# Side-chain edits in a minibinder against a thioesterase domain-containing protein

The target is a thioesterase domain-containing protein, and the sequence used here may be a single domain of it. Its binding site spans an N-terminal helix and neighbouring strands and loops, where hydrophobic side chains lie among charged ones.

Target sequence: MDASEHFEYLIRMHDSVKINEFYQPTLAVGEGTAEIEINLSEAFHHAAGGVHGSVYFKMLDDAAWYAANSLEQEYFLVTVSFTTYITRPVSSGKMRAVGRVVNKNTSQFISEAVVYDADGREIGRGNGVFVRSKALLANAQGYTLKTAQTNPK

Starting minibinder, 69 residues: GLEALIREAERLIRELEATGLSMEGRGVIRGYELSMEFAKSDEEREQAASIFIEWATSLLERLRAEAQQ

In silico complex, binder last:
């Protein structure tokens, strides 16, 4: 499978996932890299009015994960661990997370990600370890638009 | 060579922009920009440009076919 087809399928899969109805993100994928962007709203706020830490993790983990899975065409990867550092608060505008693979071997991928506000200022960062699961990308919801994830009628 | 691939990539970017630059077109261009930003060698830049050229060409063919309907 061509890398361009794989990137297109990853984007289709990303756009089909139910949790992304809440976040409404956009995804760009390159070779060992990814970028995810969301618009911020009050729906993402914690009780003190800033964006909840879970949103930082979601953005950073997904950017790092898609960067890693851009280099893996057969298996759906899973996050083994992910360290998140929230370095600046944000409440409105945008979050833009950029992920890249920094190391890989036969057993695992290591990716980093940084998240920025609308002005390009870093507001968080992280790194994680990703490994191949037993699940095939070909069977993942929305990857190839196959019926593997749809109910029969 | 690399220079020729980059010129072709730039030409295709202009063509995608001329189509009104859909969300899909923007994503294809951005993937190329990220790959070029993080490339560590001319070999990696050539690969990034080649992947983009293939993806953008396929996308443009589809968009033009849709516009004829």
């Amino acid at each position: 499978m061509d890398a361009s087809e794989h990137f297109e399928y990853l984007i289709r899969m990303h756009d089909s996932v139910k949790i992304n109805e809440f976040y409404q993100p956009t995804l760009a994928v390159g070779e060992g890299t990814a970028e995810i962007e969301i618009n911020l709203s009050e729906a993402f706020h914690h009780a003190a009015g800033g964006v909840h830490g879970s949103v930082y993790f979601k953005m950073l983990d997904d950017a790092a994960w898609y960067a890693a899975n851009s280099l893996e065409q057969e298996y759906f990867l899973v996050t083994v661990s992910f360290t998140t550092y929230i370095t600046r608060p944000v409440s409105s505008g945008k979050m833009r997370a950029v992920g890249r693979v920094v190391n890989k071997n036969t057993s695992q991928f290591i990716s980093e990600a940084v998240v920025y506000d609308a002005d390009g200022r870093e507001i968080g960062r992280g790194n994680g370890v990703f490994v191949r699961s037993k699940a095939l990308l070909a069977n993942a919801q929305g990857y190839t638009l196959k019926t593997a994830q749809t109910n029969p009628k | 060579g690399l220079e020729a691939l980059i010129r072709e990539a730039e030409r295709l970017i202009r063509e995608l922009e001329a189509t009104g630059l859909s969300m899909e077109g923007r994503g294809v261009i951005r993937g190329y920009e990220l790959s070029m930003e993080f490339a560590k060698s001319d070999e990696e830049r050539e690969q990034a440009a080649s992947i983009f050229i293939e993806w953008a060409t396929s996308l443009l063919e589809r968009l033009r076919a849709e516009a004829q309907q």

All structures and binding effects described here are predicted by computation, and none has been measured.

## Step 1: Arg30Met/Phe38Glu/Ile51Ser

On binder helix 2, Arg30 lies against target Ala28 and forms a salt bridge with Glu35, while Phe38 covers target Thr33, Val98 and Arg100. On helix 3, Ile51 meets target Ala3, Ser4 and Phe7.

The triple edit gives a large loss of predicted affinity, and the variant cannot be placed reliably on the target. Removing a charge pair and making hydrophobic positions polar could both contribute.

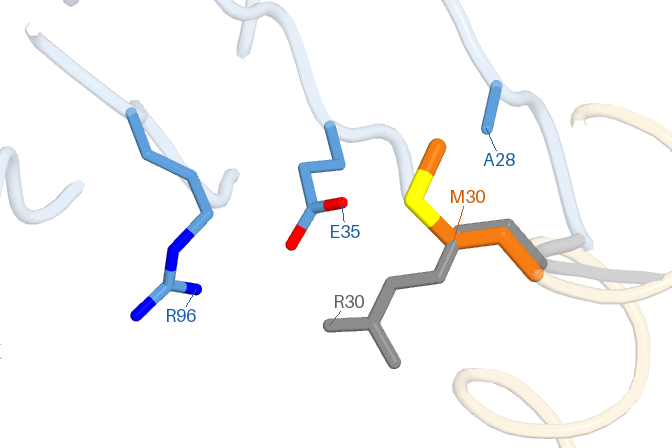
Arg30Met overlaid on the earlier pose, with the old side chain gray, the new one orange, and target Ala28, Glu35 and Arg96 blue. Throughout, dashed lines are the polar contacts of just the one model drawn; a bond that most other predictions lack is treated as absent in the text.

## Step 2: Trp55Asp

Trp55, on binder helix 3, rests on Ser4, Phe7, Glu8 and Ile11 of the target helix. With aspartate here, predicted affinity falls sharply relative to the best design so far. No dependable complex emerges, probably because aspartate gives up the broad indole surface and brings a negative charge toward target Glu8.

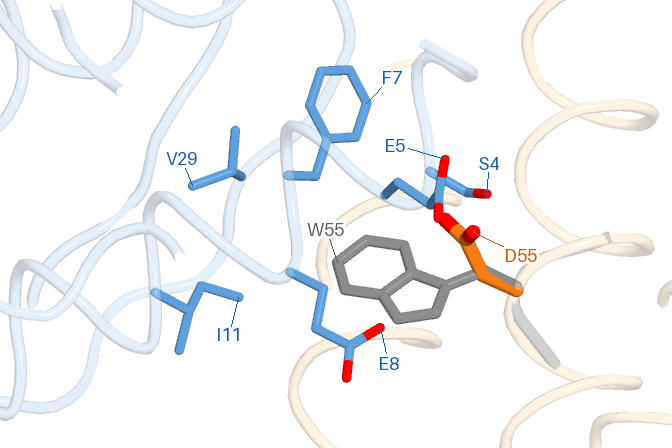
Trp55Asp overlaid near target Ser4, Phe7, Glu8 and Ile11.

## Step 3: Leu34Trp

Leu34, on binder helix 2, sits against Ala34 and Glu35 of a target strand. Benchmarked against the best design so far, the tryptophan variant ranks far lower for predicted binding. Its placement is uncertain, but the indole may be too bulky to fit between helix and strand.

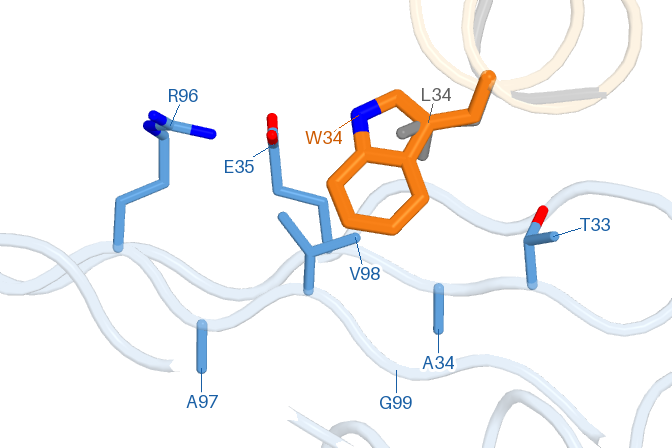
Leu34Trp overlaid near target Thr33, Ala34, Glu35 and Val98.

## Step 4: Trp55Tyr

Tyrosine offers a different aromatic ring where binder Trp55 meets the target helix around Phe7 and Ile11. The variant is expected to bind much worse than the best design so far, and it has no well-defined pose. Aromatic character alone seems insufficient, so the size and shape of the indole probably matter.

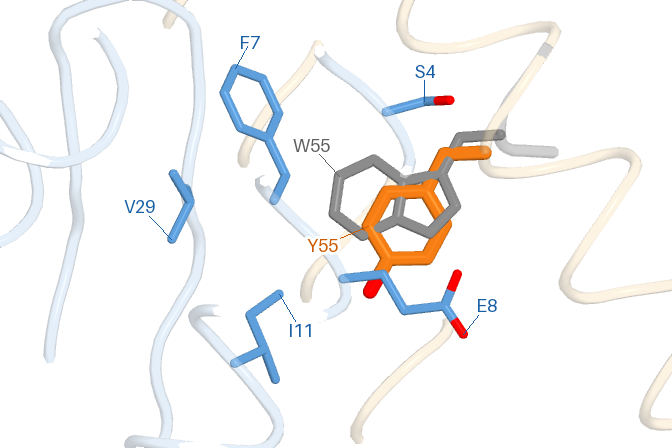
Trp55Tyr with target Ser4, Phe7, Glu8, Ile11 and Val29.

## Step 5: Leu34Ala

This edit shortens binder Leu34, which touches target Ala34 and Glu35, to a methyl side chain. The result is a large loss of predicted affinity, with no trustworthy binding geometry. Alanine probably leaves a gap, and together with the tryptophan result this suggests a narrow tolerance for size.

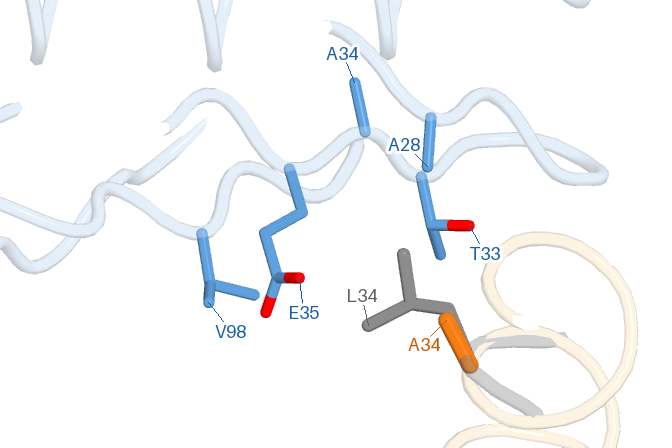
Leu34Ala overlaid near target Ala28, Ala34, Glu35 and Val98.

## Step 6: Trp55Thr

Small, neutral threonine replaces binder Trp55 opposite target Ser4, Phe7, Glu8 and Ile11. Computed affinity falls steeply, and the complex is left unresolved. Since threonine adds no charge, loss of indole packing is the simplest explanation shared by all three replacements.

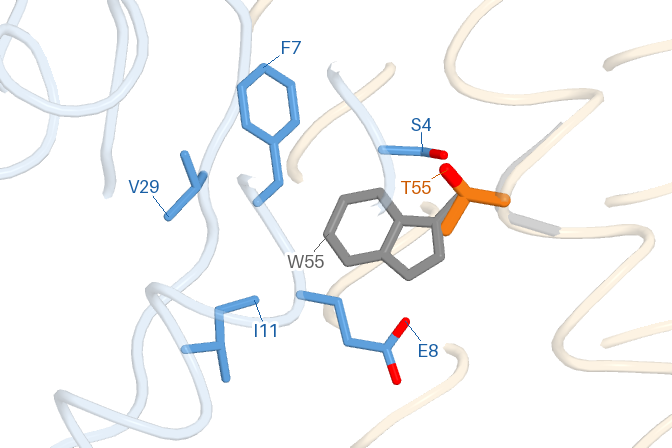
Trp55Thr overlaid near target Ser4, Phe7, Glu8 and Ile11.

## Step 7: Glu24Met/Gly27Ala/Glu54Arg

On binder helix 2, Glu24 lies near the like-charged target Glu8, and Gly27 grazes target Ala28. On helix 3, Glu54 touches another acidic target residue, Asp2. Benchmarked against the starting design, the variant ranks far higher for predicted binding, and all three edits are carried forward.

Met24 now contacts target Ile11 and Ala28, Ala27 meets target Ala28 and Val29, and Arg54 forms a salt bridge with target Asp2. The binder shifts, bringing its Met23 onto target Leu27, Ala28 and Glu35. Meanwhile, binder Arg30 loses its packing against target Ala28 and Glu35, and binder Leu34 leaves target Ala34. Relief of charge repulsion and added hydrophobic contact are plausible causes of the gain, although this step cannot divide the credit.

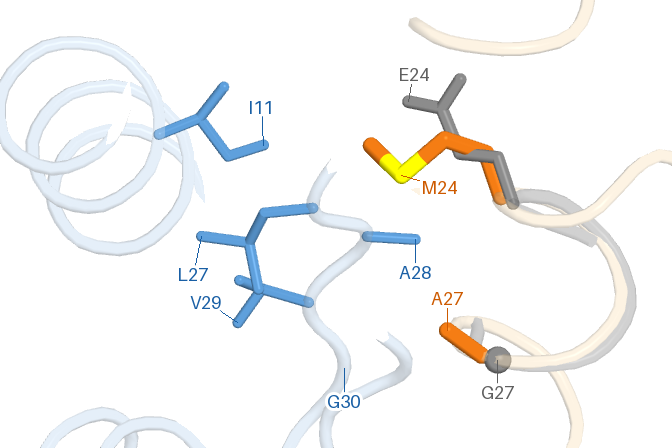
Glu24Met and Gly27Ala near target Ile11, Ala28 and Val29, with the old binder overlaid on the new pose.

## Step 8: Arg26Ser/Gly31Asn/Arg62Gly

On binder helix 2, Arg26 pairs with target Glu35 close to Arg96, and Gly31 brushes target Gly30, Glu31 and Thr33. Arg62, on helix 3, just reaches target Glu8.

The variant is predicted to bind much worse than the best design so far, and its position on the target is unclear. Serine removes a salt bridge, asparagine may crowd a close approach, and glycine may loosen helix 3, but these effects cannot be separated.

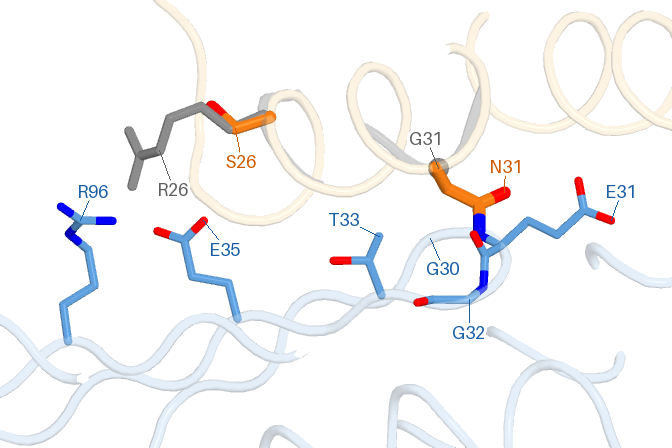
Gly31Asn and Arg26Ser overlaid near target Gly30, Glu31, Thr33, Glu35 and Arg96.

## Step 9: Arg26Tyr/Arg30Leu/Ile51Trp

Binder Arg26 and Arg30 both pair with target Glu35, and Arg30 also lies against target Thr33 and Val98. Binder Ile51 touches target Ala3, Phe7 and Glu31.

These edits bring a large loss of modelled affinity and leave no reliable pose. The target's Glu35 is deprived of its arginine partners and tryptophan may overfill the isoleucine's space, either of which could be responsible.

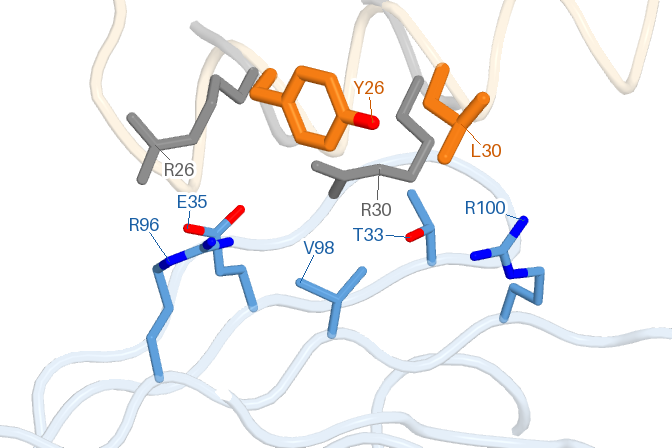
Arg30Leu and Arg26Tyr overlaid near target Thr33, Glu35, Arg96 and Val98.

## Step 10: Met24Glu

Binder Met24, in contact with target Ile11 and Ala28, returns to glutamate. Predicted affinity falls far below that of the best design so far.

The glutamate again lies near target Glu8, and the binder moves, withdrawing its Met23 from target Leu27, Ala28 and Glu35. Contacts gained elsewhere, including binder Phe38 against target Thr33, do not compensate. This reversal isolates position 24, where methionine probably helps by covering target Ile11 without repelling Glu8.

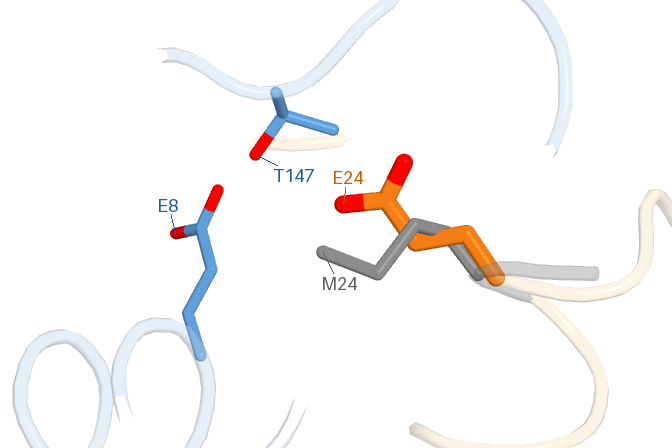
Met24Glu near target Glu8 and Thr147, with the old binder overlaid on the new pose.

## Step 11: Arg54Asn

Shorter, neutral asparagine replaces binder Arg54, the salt-bridge partner of target Asp2. Against the best design so far, this variant ranks far lower for computed binding.

Asn54 makes no lasting contact with the target. Hydrogen bonds from binder Ser35 to target Glu31 and from binder Trp55 to the backbone of target Val29 also disappear, although binder Phe38 gains contact with target Arg100. Merely avoiding a negative charge at position 54 appears to be worth much less than supplying a positive one.

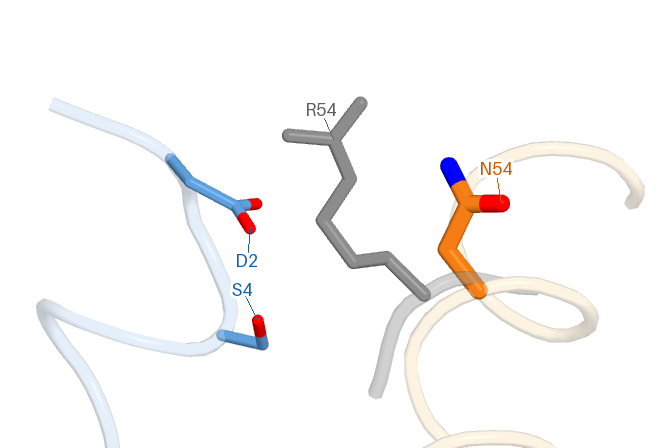
Arg54Asn with target Asp2 and Ser4.

## Step 12: Met23Ser

Met23, on binder helix 2, spreads across target Thr26, Leu27, Ala28, Glu35, Ile36 and Glu37. With serine in its place, the design is predicted to bind much better, and it becomes the best design so far.

Ser23 itself has no persistent target contact, but the binder resettles. Its Arg30 regains packing against target Ala28 and Glu35, its Met24 trades target Ala28 for Glu8, and its Arg26 moves away from both target Glu35 and Arg96. The methionine may have propped helix 2 in a less favorable position, which would explain why a residue with extensive contacts can still be a liability.

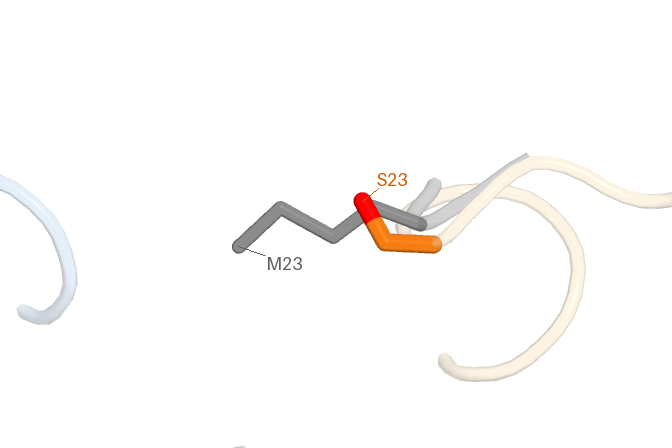
Met23Ser, with the old binder overlaid on the new pose and no target residue near enough to be drawn.

## Step 13: Lys40Asp

Lys40 lies in a binder loop near the like-charged target Arg100, and aspartate reverses its charge. The edit produces a large loss of predicted affinity, with no credible bound arrangement. The contacts do not explain this result, since simple charge pairing would favor aspartate.

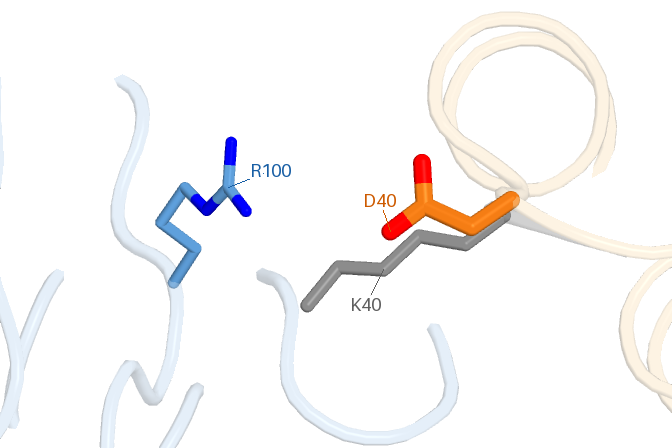
Lys40Asp overlaid near target Arg100.

## Step 14: Arg54Lys

Lysine replaces binder Arg54, which lies against target Asp2 and pairs with its charge. Predicted affinity stays about level, and the best design so far keeps arginine. Lys54 preserves both the packing and the salt bridge. Taken with the asparagine result, this suggests that a long, positive side chain matters more than the guanidinium group itself.

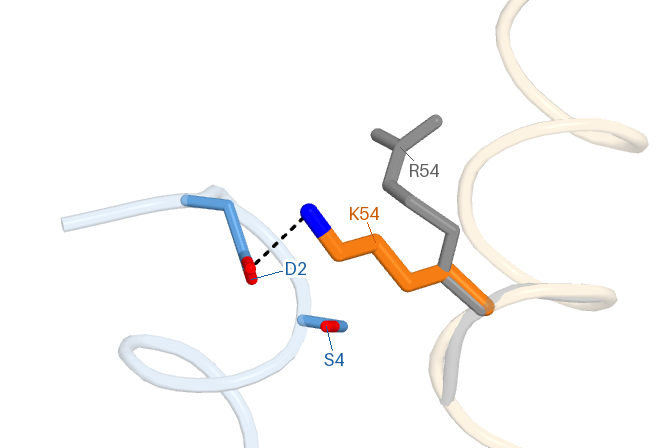
Arg54Lys with target Asp2 and Ser4.

## Step 15: Leu34Phe

Binder Leu34, once more against target Ala34 and Glu35, becomes phenylalanine. Benchmarked against the best design so far, the variant ranks far lower for predicted binding and cannot be positioned with confidence. As alanine and tryptophan also fare poorly, the strand probably selects for leucine's size and shape as well as its hydrophobicity.

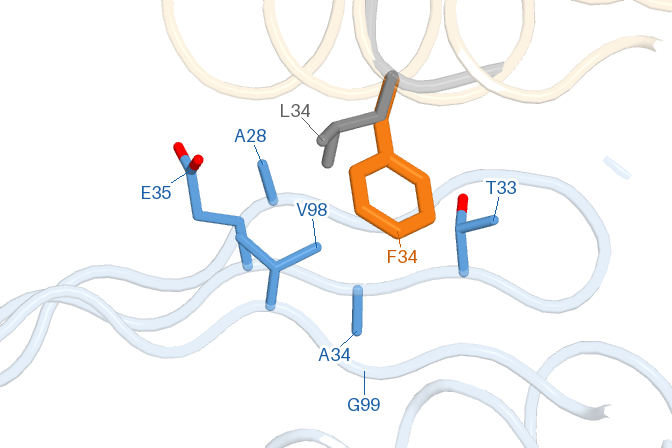
Leu34Phe overlaid near target Thr33, Ala34, Glu35 and Val98.

## Step 16: Met24Ile/Ala27Tyr/Arg30Ile

Along binder helix 2, Met24 touches target Glu8 and Ile11, Ala27 skims target Ile11, Leu27 and Ala28, and Arg30 lies on target Ala28 while pairing with Glu35.

The variant is expected to bind much worse than the best design so far, and its contacts cannot be assigned. Tyrosine may be too large for the alanine's space, and isoleucine offers neither methionine's reach nor arginine's charge. No single edit can be blamed.

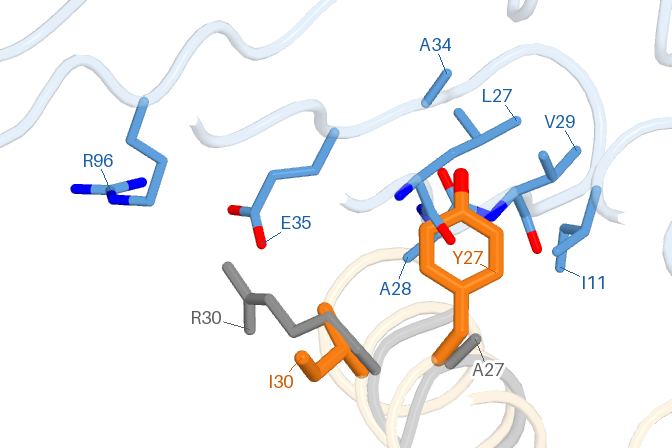
Ala27Tyr and Arg30Ile overlaid near target Ile11, Leu27, Ala28 and Glu35.

## Step 17: Met24Arg/Arg30Asp/Phe38Tyr

These edits replace binder Met24 beside target Glu8 and Ile11, binder Arg30 beside target Ala28, Glu35 and Arg96, and binder Phe38 over target Thr33, Val98 and Arg100.

Together they cause a large loss of predicted affinity, and no convincing pose remains. Aspartate probably repels target Glu35, although a charge next to target Ile11 or a hydroxyl near Val98 could also be costly.

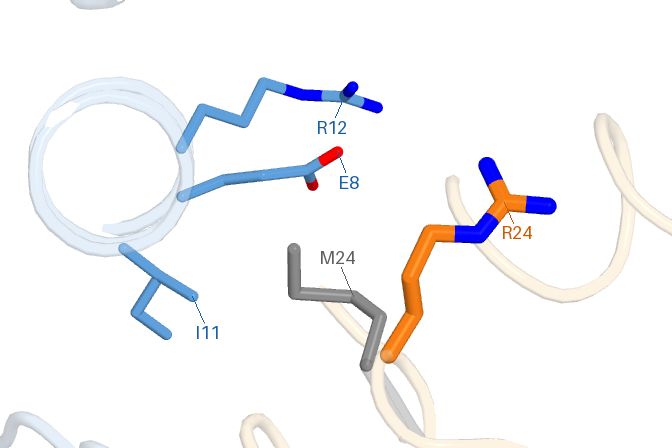
Met24Arg overlaid near target Glu8, Ile11 and Arg12.

## The Met23Ser/Glu24Met/Gly27Ala/Glu54Arg design

The best design overall combines the edits of steps 7 and 12. It ranks far above the start for predicted binding, and its interface is modelled with confidence.

Final sequence: GLEALIREAERLIRELEATGLSSMGRAVIRGYELSMEFAKSDEEREQAASIFIRWATSLLERLRAEAQQ

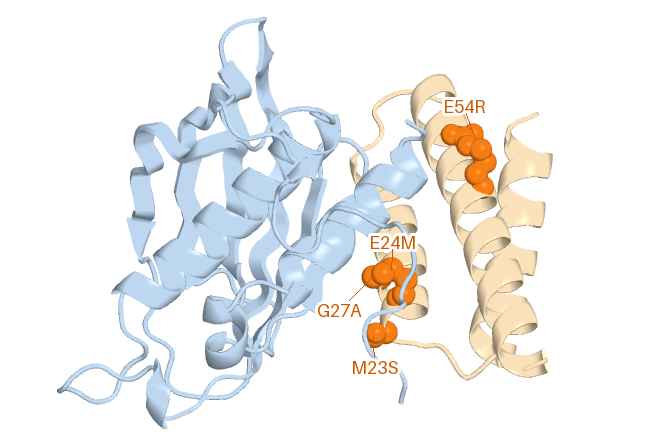
The whole final complex, with the target pale blue, the binder pale orange, and the side chains of binder Ser23, Met24, Ala27 and Arg54 as orange spheres.

## What the predictions favor

Against the target helix, the predictions favor hydrophobic side chains flanked by positive charge. Binder Trp55 covers target Phe7 and Ile11 and hydrogen-bonds to Glu8, and none of its tested replacements is tolerated. Binder Met24 and Ile51 extend this cover, although Ile51 is never edited alone. Position 54 calls for arginine or lysine to pair with target Asp2. Binder Arg62 also pairs with target Glu8, and binder Gln47 hydrogen-bonds to target Glu31 in a nearby loop, but their individual contributions are untested.

Against the target strands, the favored binder residues are leucine at 34, arginine at 30 opposite target Glu35, and phenylalanine at 38 over target Val98, with the last two supported only by combined edits. Serine is preferred to methionine at 23, and a small residue appears to suit 27, though that edit is not isolated.

The predictions argue against acidic side chains facing target Asp2 or Glu8, against a smaller residue at binder position 55, and against either shrinking or enlarging Leu34. They also disfavor aspartate at binder position 40, despite the positive target residue nearby.